The target was a pentatricopeptide repeat-containing protein from Mesangiospermae.

Target sequence: MELQGFKPDRVAFIAVLTACRHGGLVREGMELFGQMKKSYGVDPEIDHYHCMVDLLARCGHHKEAEKMIAIMPFPPNALIWRSFLEGCRRHKTTEYQALGLTQLTNN

Starting antibody Fv, numbered sequentially along each chain: VH: QVQLVQSGGGVVQPGRSLKLSCLASGYTVEIYYMNWVKQRPGRGLEWIGRIDMDDGDTHYNQDFKDRFTISRDKSKNTLYLQMNSLRPEDTAVYYCARMLNAALIDWGQGTLVTVSS VL: DIQMTQSPSTLSASVGDRVTITCKASENIDDRLSWYQQKPGKAPKLLIYGISTLQTGVPSRFSGSGSGTDFTLTISSLQPDDFATYYCGQMSSSSGTFGQGTKVEVK

Structure prediction before any mutation:
């Protein structure tokens, strides 16, 4: 995925991360997300975090998805927890299912 | 069940050092930010700082960063607070706490430190 | 540095009273506002995060409201278990600040 010679904004990163999610491109998505602030001066927003949680959880990377939720600098919304729970149900990881259910019932 | 079990407190003389410990269990410890919070007797809560338990990255309240160091042992799921050049005003209960939802969701039981001659 | 200012510092109330505690941030903290309860000799306990979301197990008589810089904790009908000190706080990956506390005591 090439961003060279182009100055992507927040919307461009949504599109690229969404493409990574659809293609199951975990490594590429993690690299692009990490570059947002460091390389392009774009602070990740809740939608970017949601794309990453969805990508990671759908691809069975539940520990990494949980970390994304744990370190985001704002309270996660219900969509993020639902994406996390969906990935846990899909991969039958009961430990993470309990976490997601607890957070959703608080809302 | 999340548990944060604290140890390492006591009575020390001014000018000495002390290292507090917080043992975490019941969750995937290495992926969360962990925090230290100070409370002097009869006073409010003061945030000392936090550490990323995965890579060891820290941020401090400026009031503490010259004498206090937060560290962790990832393999032992243990958080530490190193307090140097202790003063009488450092007499307090110190809490460790886990961050989630931009809040301190789980707290240890507290460790009393008394700095007196 | 973000400062959090609570009022009042002390509040005398009777069982059944509606109790209101306010918290002001020195700058916009979006929704990174949480409320804690502390009883003598005990660790603080999280009541509310994200301005208004109740933590698991917290009674529904507790509620939070506000936005940006001005926030309120309300106890709709004070119970004997609610005599305690209450703190607001703002937390992120790079900062943390508490209000000075509000002691709710028997009238």
């Amino acid at each position: 995925m090439e961003l060279q010679g182009f100055k992507p904004d927040r919307v461009a990163f949504i599109a690229v991360l969404t493409a990574c999610r659809h293609g199951g491109l975990v490594r590429e998505g993690m690299e692009l997300f990490g570059q947002m602030k460091k390389s392009y001066g774009v602070d990740p927003e809740i939608d970017h975090y949601h794309c990453m949680v969805d990508l990671l959880a759908r691809c069975g990377h539940h520990k990494e998805a949980e970390k994304m939720i744990a370190i985001m600098p704002f309270p996660p919304n219900a969509l993020i927890w639902r994406s996390f729970l969906e990935g846990c149900r899909r991969h039958k990881t009961t430990e993470y299912q309990a976490l997601g259910l607890t957070q959703l019932t608080n809302n | 069940q999340v548990q944060l079990v604290q140890s390492g407190g006591g009575v020390v003389q001014p000018g000495r050092s002390l290292k507090l410990s917080c043992l975490a269990s019941g969750y995937t410890v290495e992926i969360y930010y962990m925090n230290w919070v100070k409370q002097r007797p009869g006073r409010g809560l003061e945030w000392i700082g936090r550490i990323d338990m995965d890579d060891g990255d820290t941020h401090y309240n400026q009031d503490f960063k010259d004498r206090f160091t937060i560290s962790r042992d990832k393999s032992k799921n243990t958080l530490y607070l190193q307090m140097n050049s202790l003063r009488p005003e450092d007499t307090a209960v110190y809490y460790c706490a886990r961050m989630l939802n931009a809040a301190l969701i789980d707290w240890g039981q507290g460790t009393l430190v008394t700095v007196s001659s | 540095d973000i400062q959090m200012t609570q009022s009042p510092s002390t509040l005398s109330a009777s069982v059944g009273d509606r109790v209101t505690i306010t918290c002001k941030a020195s700058e916009n903290i979006d929704d990174r506002l949480s409320w804690y309860q502390q009883k003598p000799g005990k660790a603080p306990k999280l009541l509310i995060y994200g301005i208004s979301t109740l933590q698991t197990g917290v009674p529904s008589r507790f509620s939070g409201s506000g936005s940006g810089t001005d926030f309120t904790l309300t106890i709709s009908s004070l119970q004997p278990d609610d005599f305690a000190t209450y703190y607001c706080g703002q937390m992120s990956s790079s900062s943390g600040t508490f209000g000075q506390g509000t002691k709710v005591e028997v009238k």

Every structure and effect described here came from computational prediction, not from measurement.

## Mutant 1

Heavy p.Ile31Val was paired with light p.Tyr49Thr. In CDR-H1, heavy Ile31 had rested against target Lys63, Glu66 and Lys67, while light Tyr49, in the framework, had grazed target Gln103, Asn106 and Asn107. In the model, the pair rendered the binder stickier toward the target, and this became the working design.

Heavy Val31 kept the same partners, and light Thr49 brushed target Pro75. Heavy Asn101 traded its hydrogen bond to target Gln103 for one to the backbone of Ile69. Heavy Thr28 and Leu100 gained contacts, while heavy Ala102 lost its packing. The new backbone bond may have helped, but this mutant did not separate the two changes.

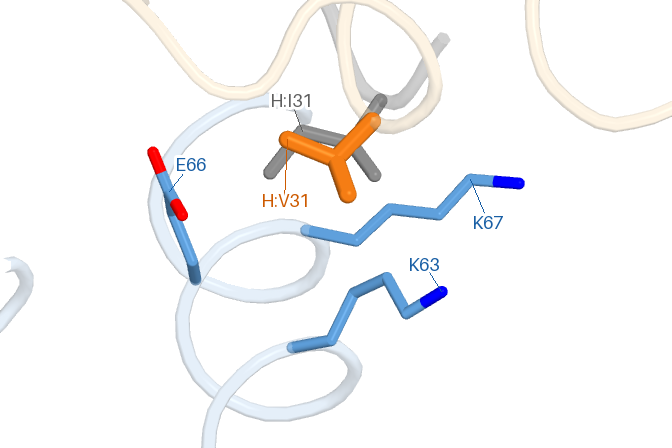
Heavy p.Ile31Val is shown with the old side chain in gray, the new in orange, and target Lys63, Glu66 and Lys67 in blue. These views use one predicted model apiece and draw its polar contacts as dashes; the text follows the consensus of the predictions, so the two can differ.

## Mutant 2

Heavy p.Tyr33Pro replaced a CDR-H1 ring that lay against target Ile71. Binding-wise, the mutant was predicted to be impaired, and it was dropped. Proline made no lasting target contact, suggesting that covering this hydrophobic helix residue mattered.

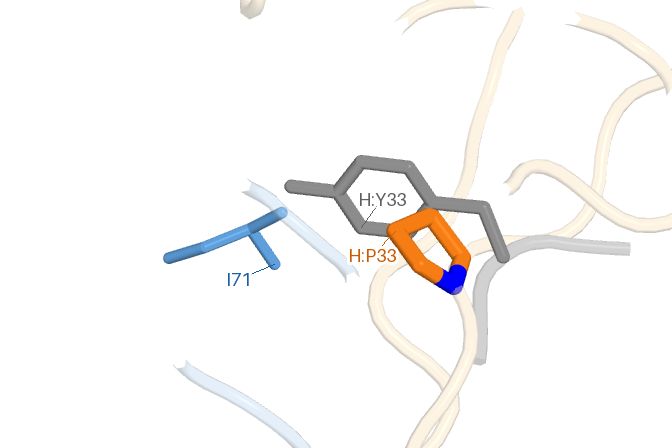
Heavy p.Tyr33Pro is shown beside target Ile71.

## Mutant 3

Heavy p.Asp52Ser changed a CDR-H2 residue that formed a salt bridge with target Lys67. The mutant's computed affinity was lower than that of the working design, which stayed in place. Serine only grazed the lysine, and losing the charge pair was the likely cost.

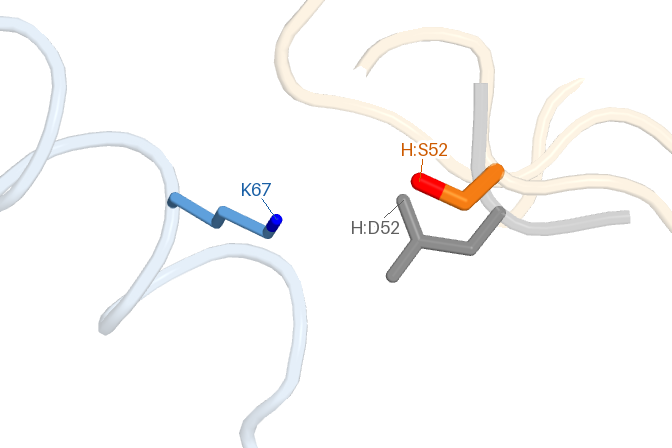
Heavy p.Asp52Ser is shown beside target Lys67.

## Mutant 4

Light p.Asp31Leu replaced a CDR-L1 aspartate in faint contact with target Pro73 and Phe74. By prediction, the change seemed to help binding, and it joined the working design. Leucine settled against target Phe74, whose aromatic ring probably suited a nonpolar neighbour better than a carboxylate.

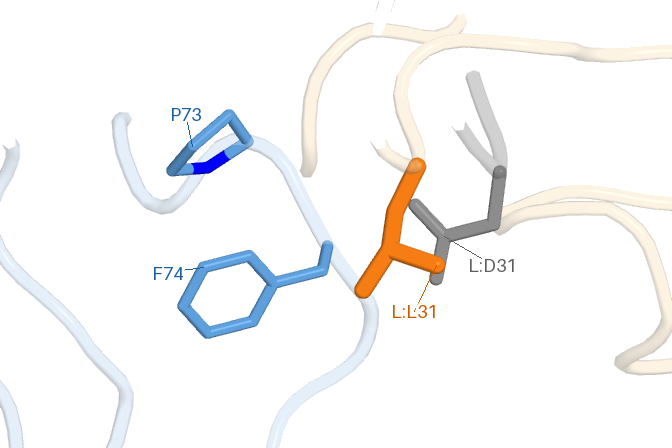
Light p.Asp31Leu is shown with target Pro73 and Phe74.

## Mutant 5

Heavy p.Leu100Ile came with light p.Asp30Gly. The CDR-H3 leucine had leaned on target Ala70, and the CDR-L1 aspartate had no stable target partner. As modelled, the pair left the binder about as sticky as before, and it was not kept.

Heavy Ile100 only brushed target Ala70, light Gly30 remained unengaged, and heavy Thr28 lost its hold on target Lys63 and Glu66. Those contacts apparently mattered little, or their loss was offset.

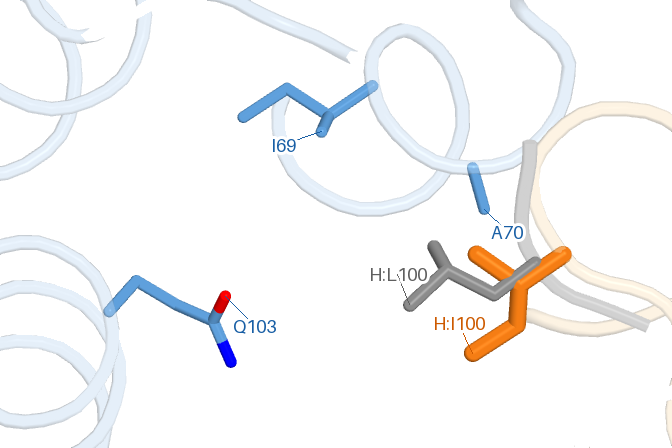
Heavy p.Leu100Ile is shown with target Ile69, Ala70 and Gln103.

## Mutant 6

Heavy p.Tyr32His and heavy p.Asp52Asn were made together. The CDR-H1 tyrosine had hydrogen-bonded to target Glu66 and lain against Glu66 and Ala70, while the aspartate had paired with target Lys67. For binding, the prediction was a severe impairment, and both changes were discarded.

The binder shifted, heavy His32 kept only glancing contacts, and heavy Asn52 had no steady partner. Histidine's shorter reach and asparagine's lack of charge plausibly loosened two neighbouring holds on the helix.

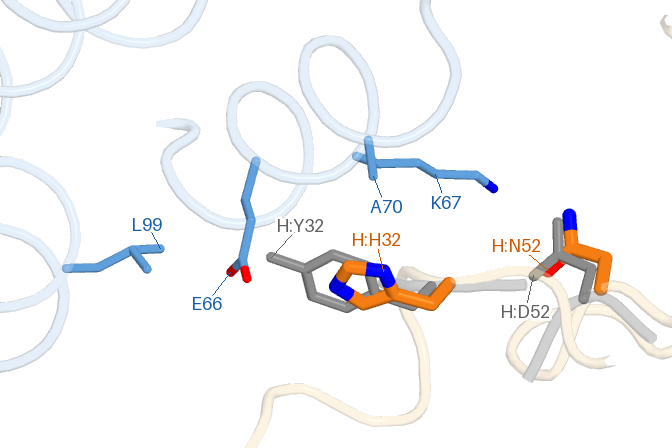
Heavy p.Tyr32His and p.Asp52Asn are shown with target Glu66, Lys67, Ala70 and Leu99.

## Mutant 7

The heavy chain received p.Tyr33Met, p.Asp54Gly and p.Asn101Asp. Heavy Tyr33 had covered target Ile71, and heavy Asp54 in CDR-H2 had skimmed target Lys67. In CDR-H3, heavy Asn101 had hydrogen-bonded to the target backbone at Ile69, Met72 and Phe74, bonded through its own backbone to Ala70, and rested on Phe74 and Pro75. Expected affinity fell far below that of the working design, which was retained.

The mutant could not be placed reliably on the target, so contacts could not explain the result. One possibility was that aspartate, lacking asparagine's amide hydrogens, could not donate bonds to backbone carbonyls.

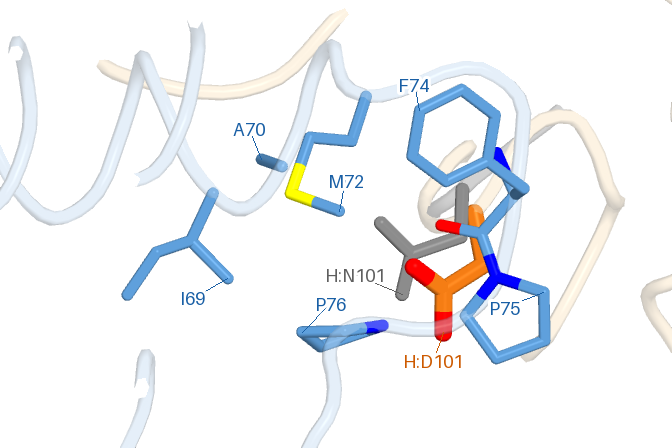
Heavy p.Asn101Asp is overlaid on the earlier pose, with target Ile69, Ala70, Met72, Phe74, Pro75 and Pro76.

## Mutant 8

This mutant combined heavy p.Val31Leu, heavy p.Leu100Glu and light p.Arg32Ile. The valine had touched target Lys63, Glu66 and Lys67, the leucine target Ala70, and the CDR-L1 arginine target Pro73. The set was predicted to hurt binding badly and was rejected.

No dependable bound arrangement emerged. A charge beside nonpolar target Ala70 could have been costly, but no single change could be blamed.

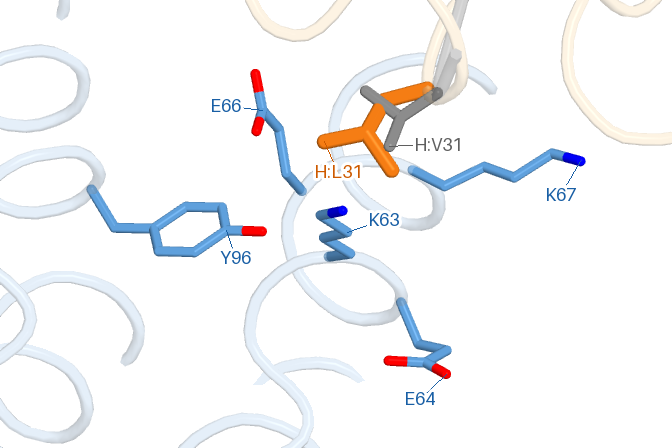
Heavy p.Val31Leu is overlaid on the earlier pose, with target Lys63, Glu64, Glu66, Lys67 and Tyr96.

## Mutant 9

Light p.Thr49Tyr restored the original framework residue where threonine had brushed target Pro75. In the model, this rendered the binder less sticky, so threonine stayed.

The binder moved, and both light Tyr49 and heavy Asn101 hydrogen-bonded to target Gln103. Heavy Asn101 gave up its bonds to the backbone of target Ile69 and Ala70, and heavy Leu100 lost its packing. These losses probably outweighed new contacts from heavy Asp54 and Ala102.

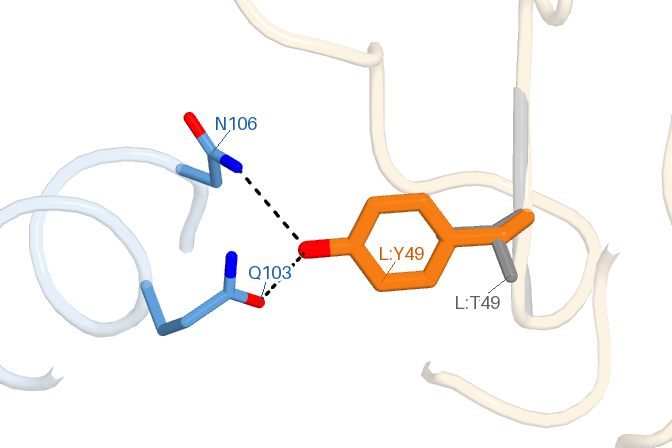
Light p.Thr49Tyr is shown with target Gln103 and Asn106, the old binder overlaid on the new pose.

## Mutant 10

Heavy p.Asn101Phe replaced the amide that bonded to the backbone of target Ile69, Met72 and Phe74. Binding-wise, the mutant was modelled as greatly impaired, and it was set aside. The ring lay against target Ile69, Phe74, Pro75, Pro76 and Trp81, but the hydrogen bonds were gone. Hydrophobic contact apparently could not compensate for leaving the target's backbone groups without a partner.

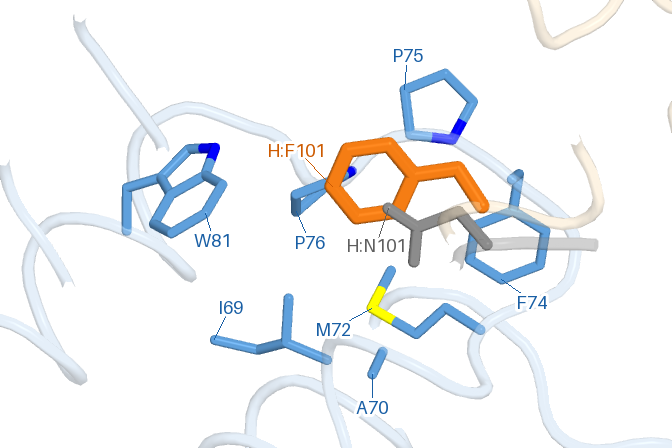
Heavy p.Asn101Phe is shown with target Ile69, Ala70, Met72, Phe74, Pro75, Pro76 and Trp81.

## Mutant 11

Heavy p.Tyr33Pro and light p.Leu31Glu altered the residues covering target Ile71 and Phe74, respectively. Predicted affinity was lower than the working design's, and neither was kept. Proline again lacked a steady contact, and glutamate only skimmed target Pro73 and Phe74. This fitted a preference for nonpolar packing at both sites, although the proline had been unfavorable even alone.

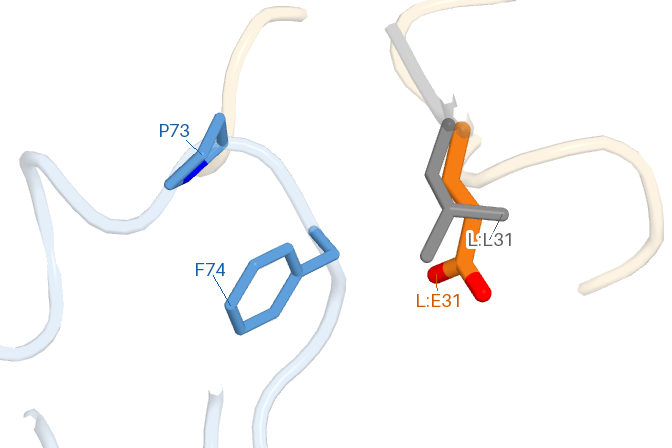
Light p.Leu31Glu is shown with target Pro73 and Phe74.

## Mutant 12

The changes were heavy p.Glu30Gln in CDR-H1, heavy p.Ala102Gly in CDR-H3 and light p.Gly50Thr in CDR-L2. The glutamate had formed a salt bridge with target Lys63, the alanine had sat against target Pro73, and the glycine had grazed target Pro75. In the computation, the trio seemed to hurt binding, and it was dropped.

Light Thr50 pressed against target Pro75, but the binder shifted and heavy Gln30 and Gly102 made only faint contacts. Heavy Thr28 and Val31 also slipped off target Lys63. A looser grip around that lysine was one plausible cause.

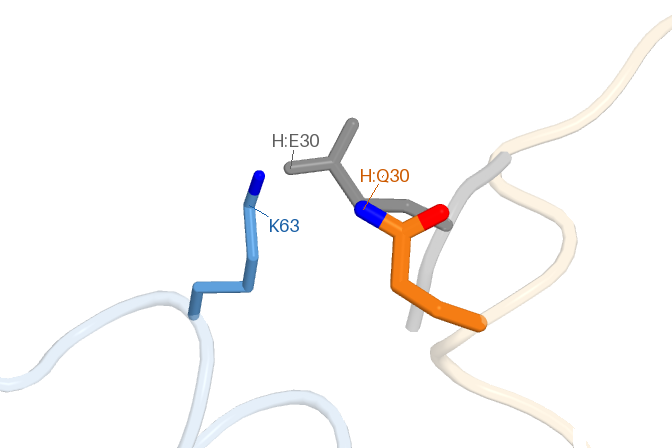
Heavy p.Glu30Gln is shown beside target Lys63.

## Mutant 13

Heavy p.Leu100Ile, heavy p.Ile105Lys and light p.Thr49Tyr were combined. Heavy Leu100 had rested on target Ala70, heavy Ile105 in CDR-H3 had no consistent target contact, and light Thr49 had brushed target Pro75. Together the changes rendered the binder stickier in the model, and all entered the working design.

Light Tyr49 now lay against target Pro75, without the shift seen in mutant 9, while heavy Asn101 lost its packing on that proline. Heavy Ile100 grazed target Ala70, and heavy Lys105 found no steady partner. Since the tyrosine alone had been unfavorable, its effect seemed to depend on its surroundings. The contacts did not fully explain the gain.

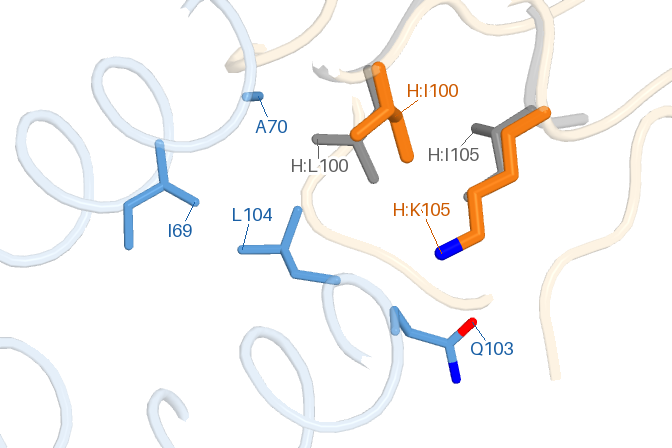
Heavy p.Leu100Ile and p.Ile105Lys are shown with target Ile69, Ala70, Gln103 and Leu104.

## Mutant 14

Heavy p.Asp54Gln accompanied light p.Gln55Thr. The aspartate had skimmed target Lys67, and the CDR-L2 glutamine had no lasting target contact. Predicted binding was impaired, and the working design stood.

Heavy Gln54 hydrogen-bonded to target Lys67, light Thr55 stayed unengaged, and light Thr56 lost its packing on target Asn106. That loss, or the removal of negative charge near the lysine, may have outweighed the new bond.

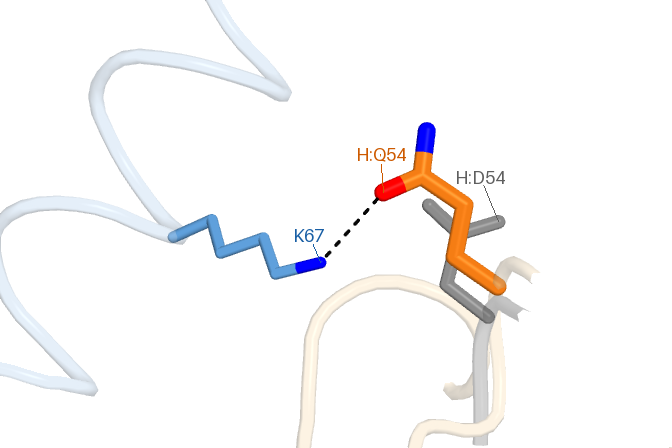
Heavy p.Asp54Gln is shown beside target Lys67.

## Mutant 15

The heavy chain received p.Tyr27Leu in CDR-H1, with p.Ile100Ala and p.Lys105Arg in CDR-H3. Heavy Ile100 had grazed target Ala70, and the other two had no steady target contact. Computed affinity was lower than the working design's, and the changes were not adopted.

The new residues engaged no more than the old, but the binder shifted. Heavy Val31 came off target Glu66 and Lys67, and light Thr56 off target Asn106, although heavy Asp54 gained a salt bridge to target Lys63. The effect was probably indirect, perhaps through loop shape.

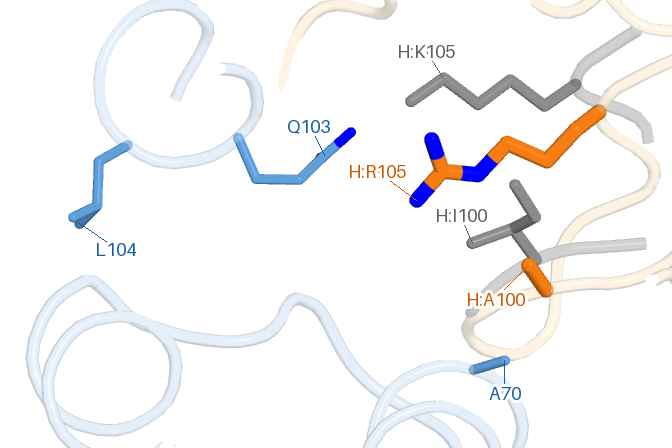
Heavy p.Ile100Ala and p.Lys105Arg are shown with target Ala70, Gln103 and Leu104.

## Final design

Mutant 13 was the best overall, with a confidently modelled interface and far better predicted binding than the start. It carried heavy p.Ile31Val, p.Leu100Ile and p.Ile105Lys, plus light p.Asp31Leu. Light position 49 had returned to tyrosine.

Final sequence: VH: QVQLVQSGGGVVQPGRSLKLSCLASGYTVEVYYMNWVKQRPGRGLEWIGRIDMDDGDTHYNQDFKDRFTISRDKSKNTLYLQMNSLRPEDTAVYYCARMINAALKDWGQGTLVTVSS VL: DIQMTQSPSTLSASVGDRVTITCKASENIDLRLSWYQQKPGKAPKLLIYGISTLQTGVPSRFSGSGSGTDFTLTISSLQPDDFATYYCGQMSSSSGTFGQGTKVEVK

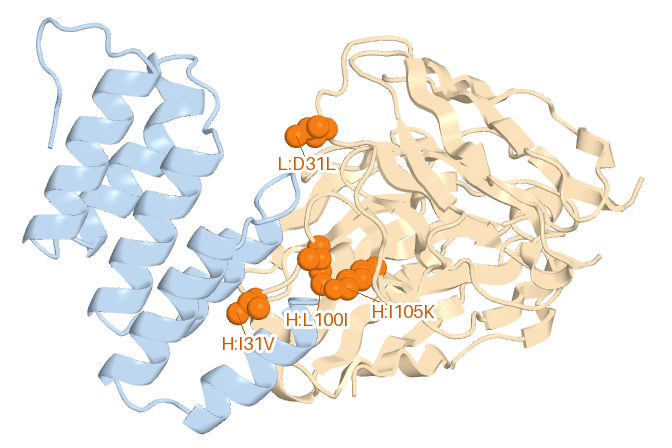
The final complex is shown with the target in pale blue, the binder in pale orange, and side chains that differ from the start as orange spheres.

## What the predictions favored

Along the target helix, the predictions favored acidic side chains at heavy 30 and 52, facing target Lys63 and Lys67. A compact valine fitted at heavy 31, with tyrosines at heavy 32 to bond to target Glu66 and at heavy 33 to cover target Ile71.

Where the helix ran into a loop, they favored asparagine at heavy 101 to hydrogen-bond to the target backbone, and a hydrophobic residue such as leucine at light 31 against target Phe74. Heavy Ala102 and light Arg32 covered target Pro73, while tyrosine at light 49 suited target Pro75 only alongside CDR-H3 changes.

The predictions argued against an aromatic ring at heavy 101, proline at heavy 33, an acid at light 31, and removing acids near the target's lysines. Added contacts were poor trades when they cost backbone hydrogen bonds or a salt bridge.